# Nanobody substitutions at the interface with a PepSY-like protein

Target sequence: MKKVFVAILISLFTLVSYSQEFDPRLEKHFGKDKLLYWQKNYPDSLGYYEFVIDNAFLIMDEKIVSARLGDEKVKEIEIPNFEDILCNHQLMDIFSLGIQIDPNRYQYIKIKDEPYYLYIKPGDYLWNKYQAGKNN

Starting nanobody (VHH): QVQLVESGGGMVQPGGSLRLSCAASGFTFSDYEMSWVRRAPGKGPEWVSDINDDGSYTYYADSVKGRFTISRDNAKNTLYLQMNSLKPEDTALYYCVKHDVEGRILSLSWGQGTQVTVSS

Backbone model:
């Protein structure tokens, strides 16, 4: 009875986890096996990256940013079809663009041939916001 | 309706100090990043300082770093700028600025400004 009950629960949990669809952007970057491992063993790691991919960036008009930066050198990236991202932010995939989250510093990244910058929030800030939203 | 009301400006001699305040209403103040921006006579806007929503991160323009301190009191819905060692080039209209976010795009809401004049 006890062994059969445990085996049934493990099988049902495994089937649900295996059939679950992850965010395609996270699957592309981390792979499905890594996401399944996090889902089972480190759910806060999965939850954090689900939060980060949508919440780590803002789009800022260059006129706002240029008054601060002056001659300061910043990274520049190309974002194909950026106009589509302006209409639908879920098309943004900061990980596929090679953007790394700094644990304790905000970042400005120039978008090539566009009048915009990306404003990237620090990892420690994003972690704290994820944790706060999790309890609400 | 968003309202930002600056105060604490005035005339002061070089080397003096002033503390600016911005009373915020019409939104949940603790959810938003804030800035101080100044406009000197005959010049465009100059970004002075930023503070994030919980005050854990601040930024300062090089021209004011070490002399100015941004802070916020989220219980009182008030933004502050402590200005020390004031110079004539700090003479400007100082604006309290809210960082609005719609979707992923940041825009700005401005107060009316408070005048700071540094002269002997």
């Amino acid at each position: 009875m006890k062994k059969v009950f445990v085996a049934i629960l493990i099988s049902l949990f495994t089937l649900v986890s295996y059939s679950q669809e992850f965010d395609p952007r996270l699957e592309k970057h981390f792979g499905k096996d890594k996401l399944l491992y996090w889902q089972k063993n480190y759910p806060d790691s999965l939850g954090y990256y689900e939060f980060v991919i949508d919440n780590a960036f803002l789009i800022m008009d260059e006129k706002i940013v240029s008054a601060r930066l002056g001659d300061e050198k910043v990274k520049e990236i190309e974002i194909p079809n950026f106009e589509d991202i302006l209409c639908n932010h879920q098309l943004m995939d900061i990980f596929s663009l090679g953007i790394q989250i700094d644990p304790n510093r905000y970042q400005y990244i120039k978008i090539k041939d566009e009048p915009y910058y990306l404003y990237i929030k620090p990892g420690d800030y994003l972690w704290n916001k994820y944790q706060a939203g999790k309890n609400n | 309706q968003v309202q930002l009301v600056e105060s604490g400006g005035g005339m002061v001699q070089p080397g003096g100090s002033l503390r600016l305040s911005c009373a915020a209403s019409g939104f949940t103040f603790s959810d938003y990043e804030m800035s101080w921006v100044r406009r000197a006579p005959g010049k465009g806007p100059e970004w002075v300082s930023d503070i994030n929503d919980d005050g854990s991160y601040t930024y300062y323009a090089d021209s004011v770093k070490g002399r100015f301190t941004i802070s916020r009191d989220n219980a009182k819905n008030t933004l502050y700028l402590q200005m020390n060692s004031l110079k004539p080039e700090d003479t400007a209209l100082y604006y309290c600025v809210k960082h609005d976010v719609e979707g992923r795009i940041l825009s700005l809401s401005w107060g009316q400004g408070t005048q700071v004049t540094v002269s002997s």

The target was a beta-lactamase-inhibitor-like PepSY-like domain-containing protein from Bacteroidota. All structures and changes in binding came from computation, not experiment. Residues are numbered sequentially along each chain, without an antibody numbering scheme.

The site combined target strand residues (F57 to M60, Y119), helical residues (including D54, I64, R68, H89, Y125 and K129) and the loop residue Y106. In the starting binder's CDR3, R104 and L106 formed backbone hydrogen bonds with the backbone of target I59, while V101, L106 and L108 lay against target L58, M60 and I64, respectively. CDR2 met target R68, Y106, Y125 and K129. E33 in CDR1 hydrogen-bonded to target Y119, and framework W47 rested on target I64 and R68.

## The CDR2 tyrosines and the CDR3 strand contact

Trial 1 combined Y57L with I105V and was predicted to weaken binding greatly. Binder Y57 had rested against target Y106, whereas I105 had only grazed target I59 and L86. The variant could not be placed reliably on the target, and the effects of the two substitutions could not be separated.

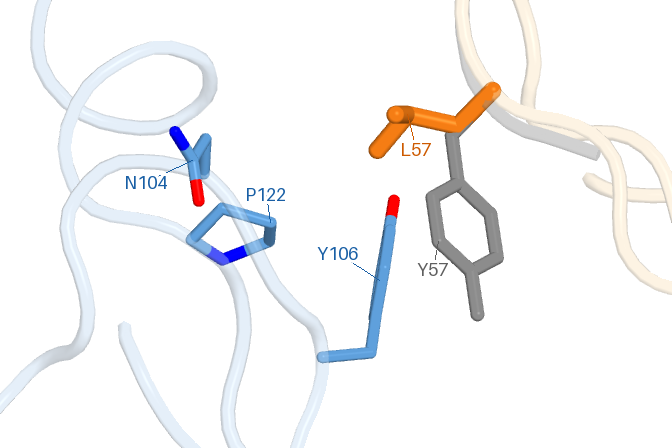
Y57L near target N104, Y106 and P122, with the variant overlaid on the earlier pose, the old side chain gray, the new one orange and target residues blue. Each close-up shows one of several predicted models, with close polar atoms joined by dashes; some don't hold up in repeat predictions, and the text doesn't count them.

In trial 2, R104W and I105L made the nanobody less likely to bind, by the model. Binder R104 had hydrogen-bonded to the backbone of target D54 and F57 while lying against F57 and H89. A rigid indole may have been unable to reach the same backbone groups, but the pose was uncertain and I105L could have contributed.

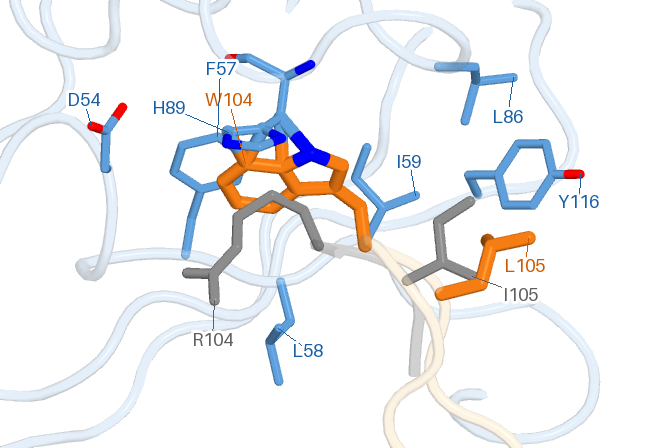
R104W and I105L among target D54, F57, I59, L86 and H89.

Y57V alone, in trial 3, was predicted to diminish binding. No dependable pose emerged, although a short, branched valine would plausibly cover less of target Y106 than the binder's tyrosine ring had.

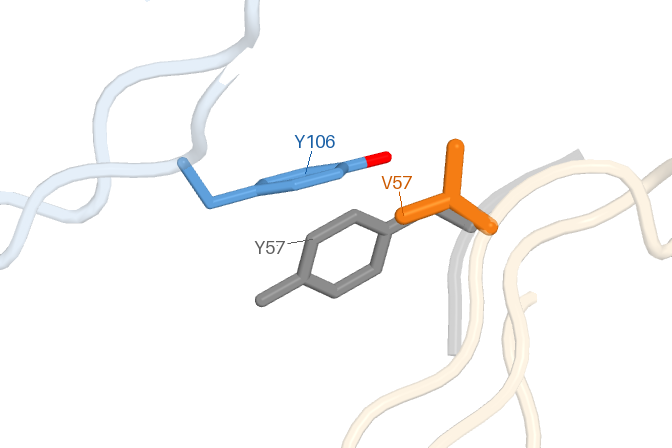
Y57V beside target Y106, with the variant overlaid on the earlier pose.

Trial 4 introduced Y59T, which was predicted to be severely damaging. Binder Y59 had lain against target R68, and aromatic rings are favorable partners for arginine. Losing that pairing may have mattered in the starting design, but the threonine's contacts could not be established.

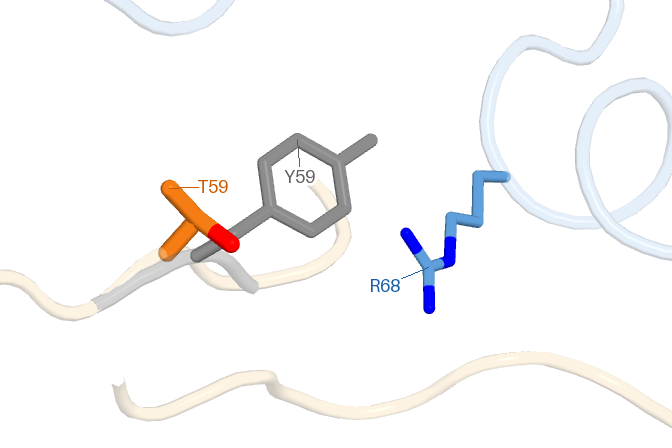
Y59T beside target R68.

N52R and Y57D, paired in trial 5, were predicted to diminish binding sharply. Both original binder residues had engaged target Y106, N52 through a hydrogen bond and Y57 through packing. Replacing both with charged side chains probably disrupted that patch, though no reliable pose was obtained. The starting design remained the current lead.

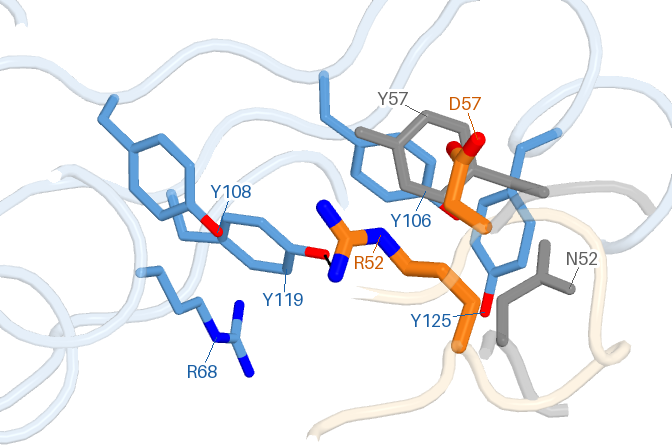
N52R and Y57D near target R68, Y106, Y108, Y119 and Y125.

## Around target H89 and R68

In trial 6, R104H was predicted to strengthen binding, and the variant became the current lead. Histidine gave up the hydrogen bond to the target F57 backbone but kept the one to D54, the packing against F57 and H89, and the backbone pairing with I59. It added hydrogen bonds to target H89, and binder I105 settled against target I59. A compact polar ring appeared to suit this mix of backbone groups and aromatic side chains.

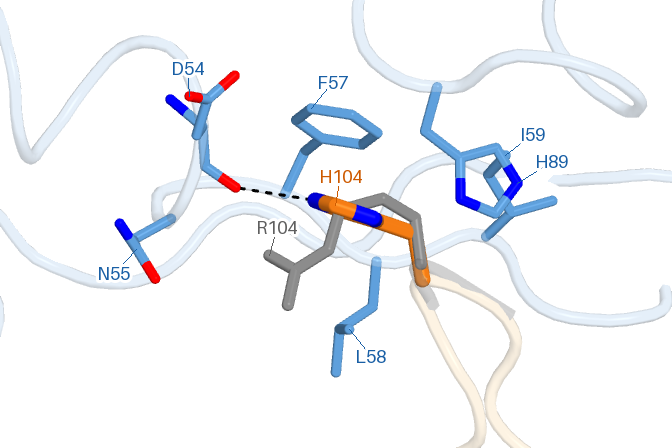
R104H among target D54, F57, I59 and H89.

Trial 7 paired Y59E with G103T and left the nanobody far less likely to bind, by the model. Binder Y59 had contacted target R68, and G103 had only brushed target L58 and H89. Placing an acid near an arginine was evidently no guarantee of benefit, but the variant's pose was unresolved and neither substitution could be singled out.

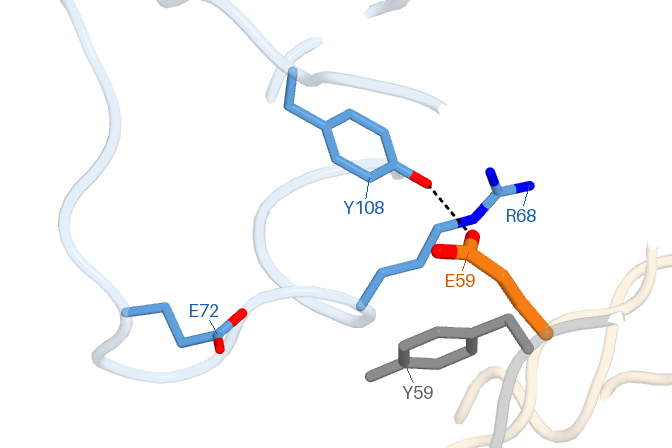
Y59E near target R68, E72 and Y108.

H104G, in trial 8, was predicted to be highly damaging. It removed the side chain that had reached the target D54 backbone and lain against F57 and H89. The complex could not be modelled with confidence; lost contacts and a more flexible CDR3 were both plausible causes.

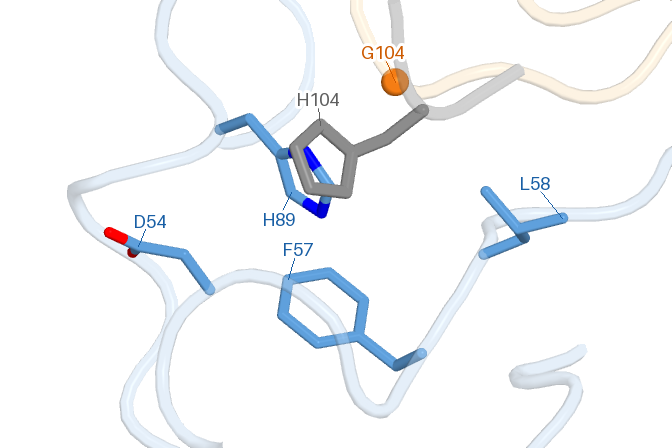
H104G near target D54, F57, L58 and H89.

Trial 9 tested I105V alone, and binding was predicted to weaken greatly. In the current lead, isoleucine had packed against target I59 and H89, whereas valine made only glancing contact with I59, L86 and H89. Although just one carbon smaller, it seemed too short to fill the space.

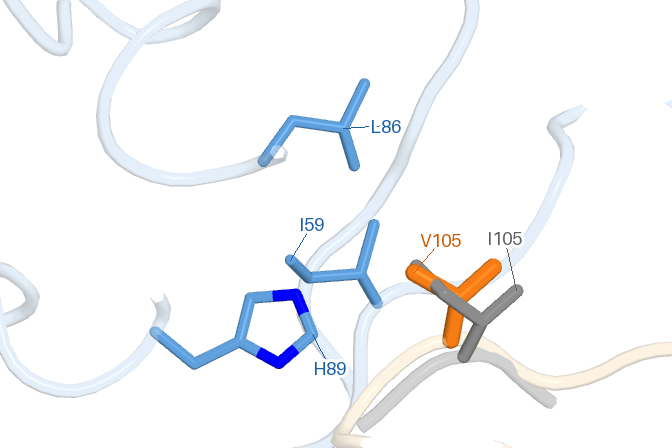
I105V beside target I59, L86 and H89.

## CDR3 along the target strands

In trial 10, E33D together with H99W was predicted to boost binding. Binder H99 had made no persistent target contact, whereas W99 lay across target L58, M60 and Y119. The shorter D33 lost the hydrogen bond and packing that E33 had made with target Y119. Elsewhere, binder W47 and I105 gained contact with target I64 and L86, respectively, and H104 lost its backbone hydrogen bond to target H89. Covering a hydrophobic patch with an indole plausibly outweighed the losses, although neither substitution was tested alone. Both were carried forward.

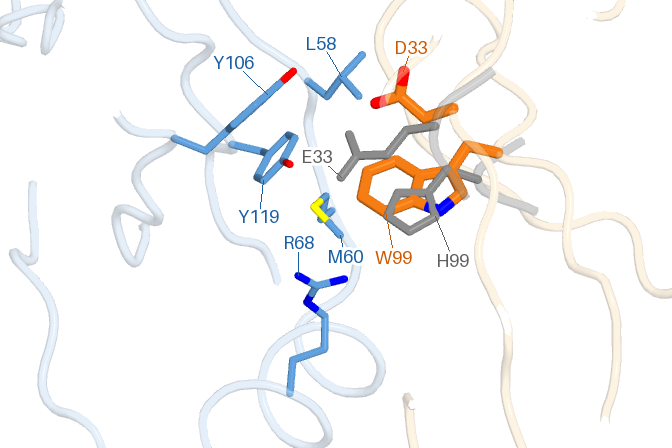
H99W and E33D near target L58, M60, R68, Y106 and Y119.

H104Q, in trial 11, was predicted to be tolerated, with binding essentially unchanged. Glutamine preserved the hydrogen bonds to the target D54 and I59 backbones and the packing against F57 and H89. It also bonded to the target F57 backbone, while binder W99 gained contact with target R68. This suggested that a well-placed hydrogen-bond donor mattered more than a ring. The current lead kept H104.

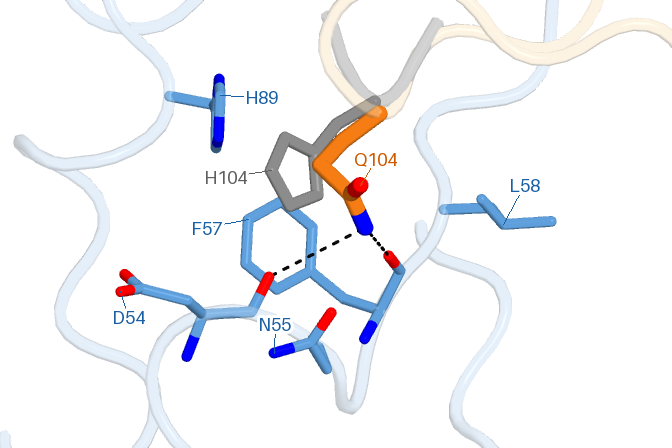
H104Q among target D54, N55, F57, L58 and H89.

Trial 12 combined G103V with I105H and was predicted to diminish binding steeply. Binder V103 retained a backbone hydrogen bond to target H89 and added packing there. H105 still met target I59 but no longer L86, and binder W99 lost target L58. A polar ring may have suited the I59 and L86 surface poorly, or the branched valine may have strained the loop.

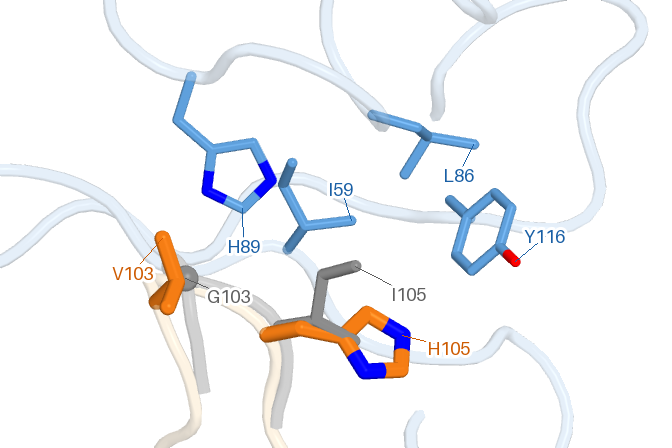
I105H and G103V near target I59, L86, H89 and Y116.

With H104I and L108I, the trial 13 variant was much less likely to bind, by the model. Binder I104 packed against target F57, I59 and H89 and kept the backbone pairing, but its nonpolar side chain could not hydrogen-bond to target D54. Binder I108 still touched target I64, while W99 and I105 lost target L58 and I59, respectively. The missing hydrogen bond was a plausible cause, though L108I could have shared responsibility.

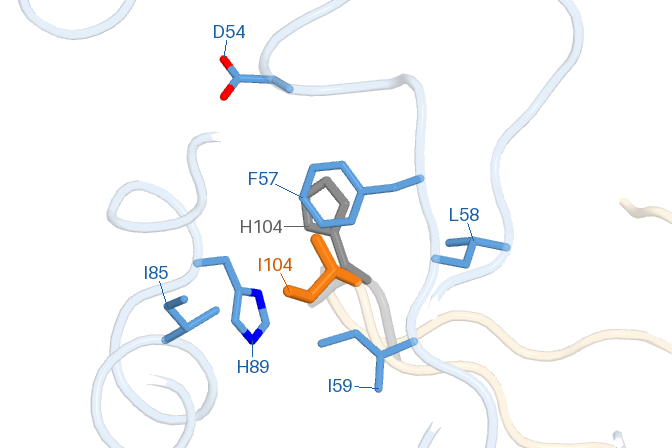
H104I among target D54, F57, I59 and H89.

In trial 14, L108F was predicted to weaken binding. Phenylalanine contacted target I64 as leucine had, but the surrounding interface shifted: binder W47, W99 and I105 lost target I64, L58 and L86, respectively. Binder W99 gained contact with target R68, and H104 a backbone hydrogen bond to target H89. The larger ring may have unsettled the packing of the other residues.

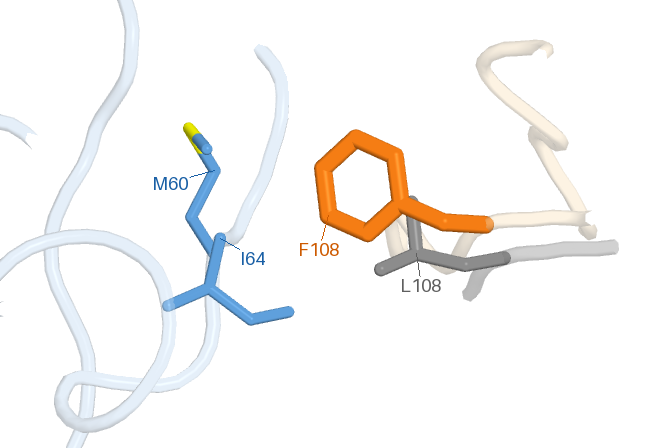
L108F beside target M60 and I64.

L106V, in trial 15, was predicted to be advantageous and entered the current lead. Valine maintained the backbone hydrogen bond with target I59 and the contact with M60, and it also reached target L58, which binder W99 relinquished. Beta-branched residues favor an extended backbone, which may have suited this pairing with a target strand.

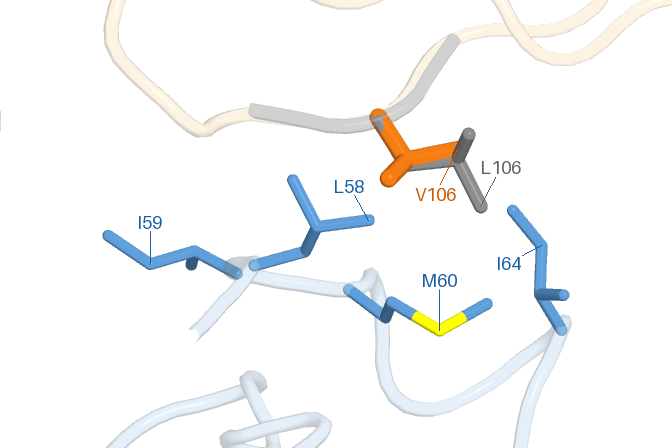
L106V against target L58, I59, M60 and I64.

## CDR2 and the margins of the site

Trial 16 introduced D50S and Y57R, a pair predicted to be very damaging. Binder D50 had formed a salt bridge with target R68, which serine scarcely reached. Binder R57 kept contact with target Y106 and formed a salt bridge with target D124, but lacked the tyrosine's packing against target N104 and P122. Binder W47 also lost target I64, while H104 gained a backbone hydrogen bond to target H89. The new charge pair apparently did not compensate for the losses.

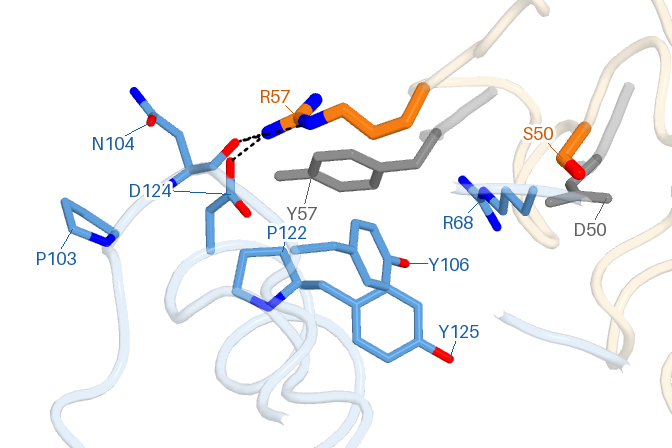
Y57R and D50S near target R68, N104, Y106, P122 and D124.

In trial 17, D53Y was predicted to weaken binding severely. Aspartate had hydrogen-bonded to target Y125 and formed a salt bridge with K129, whereas tyrosine merely lay against both. Binder W47 and Y57 also lost target A67 and N104, respectively, although H104 gained a backbone hydrogen bond to target H89. Bulk seemed a poor replacement for a negative charge beside the lysine.

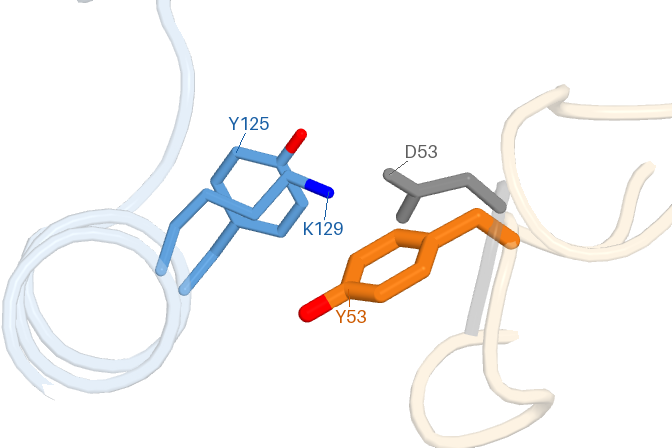
D53Y beside target Y125 and K129.

Y59Q and G103N, in trial 18, made the nanobody more likely to bind, by the model, and both were retained. By this stage binder Y59 only grazed target R68, which may have made it easier to replace than in the starting design. Neither Q59 nor N103 made a lasting target contact. Binder W47 lost target I64, and Y57 lost target N104 and P122, so the contacts did not explain the gain.

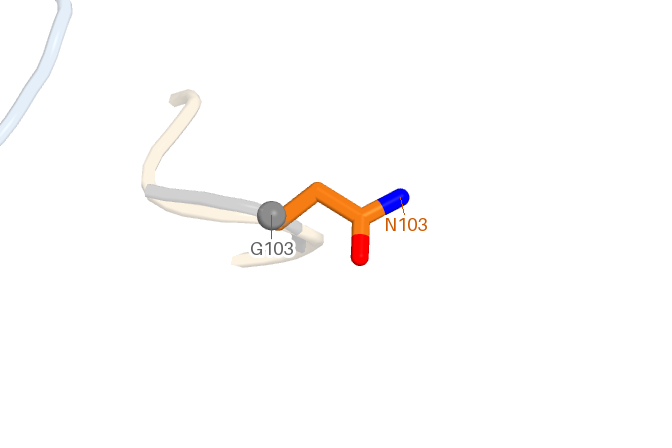
G103N, with no target residue close enough to be drawn.

## The interface as a whole

The best design came from trial 18 and carried E33D, Y59Q, H99W, G103N, R104H and L106V. By the model, it was far more likely to bind than the starting nanobody, and its interface was predicted with confidence.

Final nanobody: QVQLVESGGGMVQPGGSLRLSCAASGFTFSDYDMSWVRRAPGKGPEWVSDINDDGSYTQYADSVKGRFTISRDNAKNTLYLQMNSLKPEDTALYYCVKWDVENHIVSLSWGQGTQVTVSS

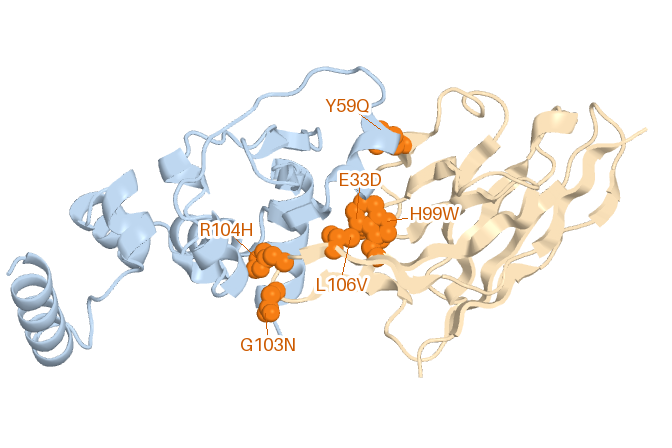
The whole final complex, with the target pale blue, the binder pale orange and side chains that differ from the start as orange spheres.

The predictions favored a CDR3 that paired its backbone with target I59 through binder positions 104 and 106. Position 104 did best with histidine or glutamine, which could hydrogen-bond to the target D54 backbone while packing against F57 and H89. The favored hydrophobic side chains were binder W99 on target M60 and Y119 (introduced alongside D33), I105 on target I59 and L86, V106 on target L58 and M60, and L108 on target I64. Binder V101 and W47 also packed at the interface but were never varied.

In CDR2, the predictions favored keeping the acids D50 and D53 opposite target R68 and K129, and N52 and an aromatic Y57 at target Y106, although D50 and N52 were changed only in pairs. Binder Q59 and N103 were favored together, without steady contacts of their own.

The single substitutions to avoid, by the model, were those that removed the side chain at binder position 104, shortened I105, enlarged L108 to phenylalanine, exchanged D53 for tyrosine, or put small branched residues in place of the starting design's Y57 or Y59. Pairs containing tryptophan or isoleucine at 104, or threonine or valine at 103, were also disfavored. Overall, the predictions favored closely fitted hydrophobic side chains along the target strands, with the flanking salt bridges and the hydrogen bond to target D54 preserved.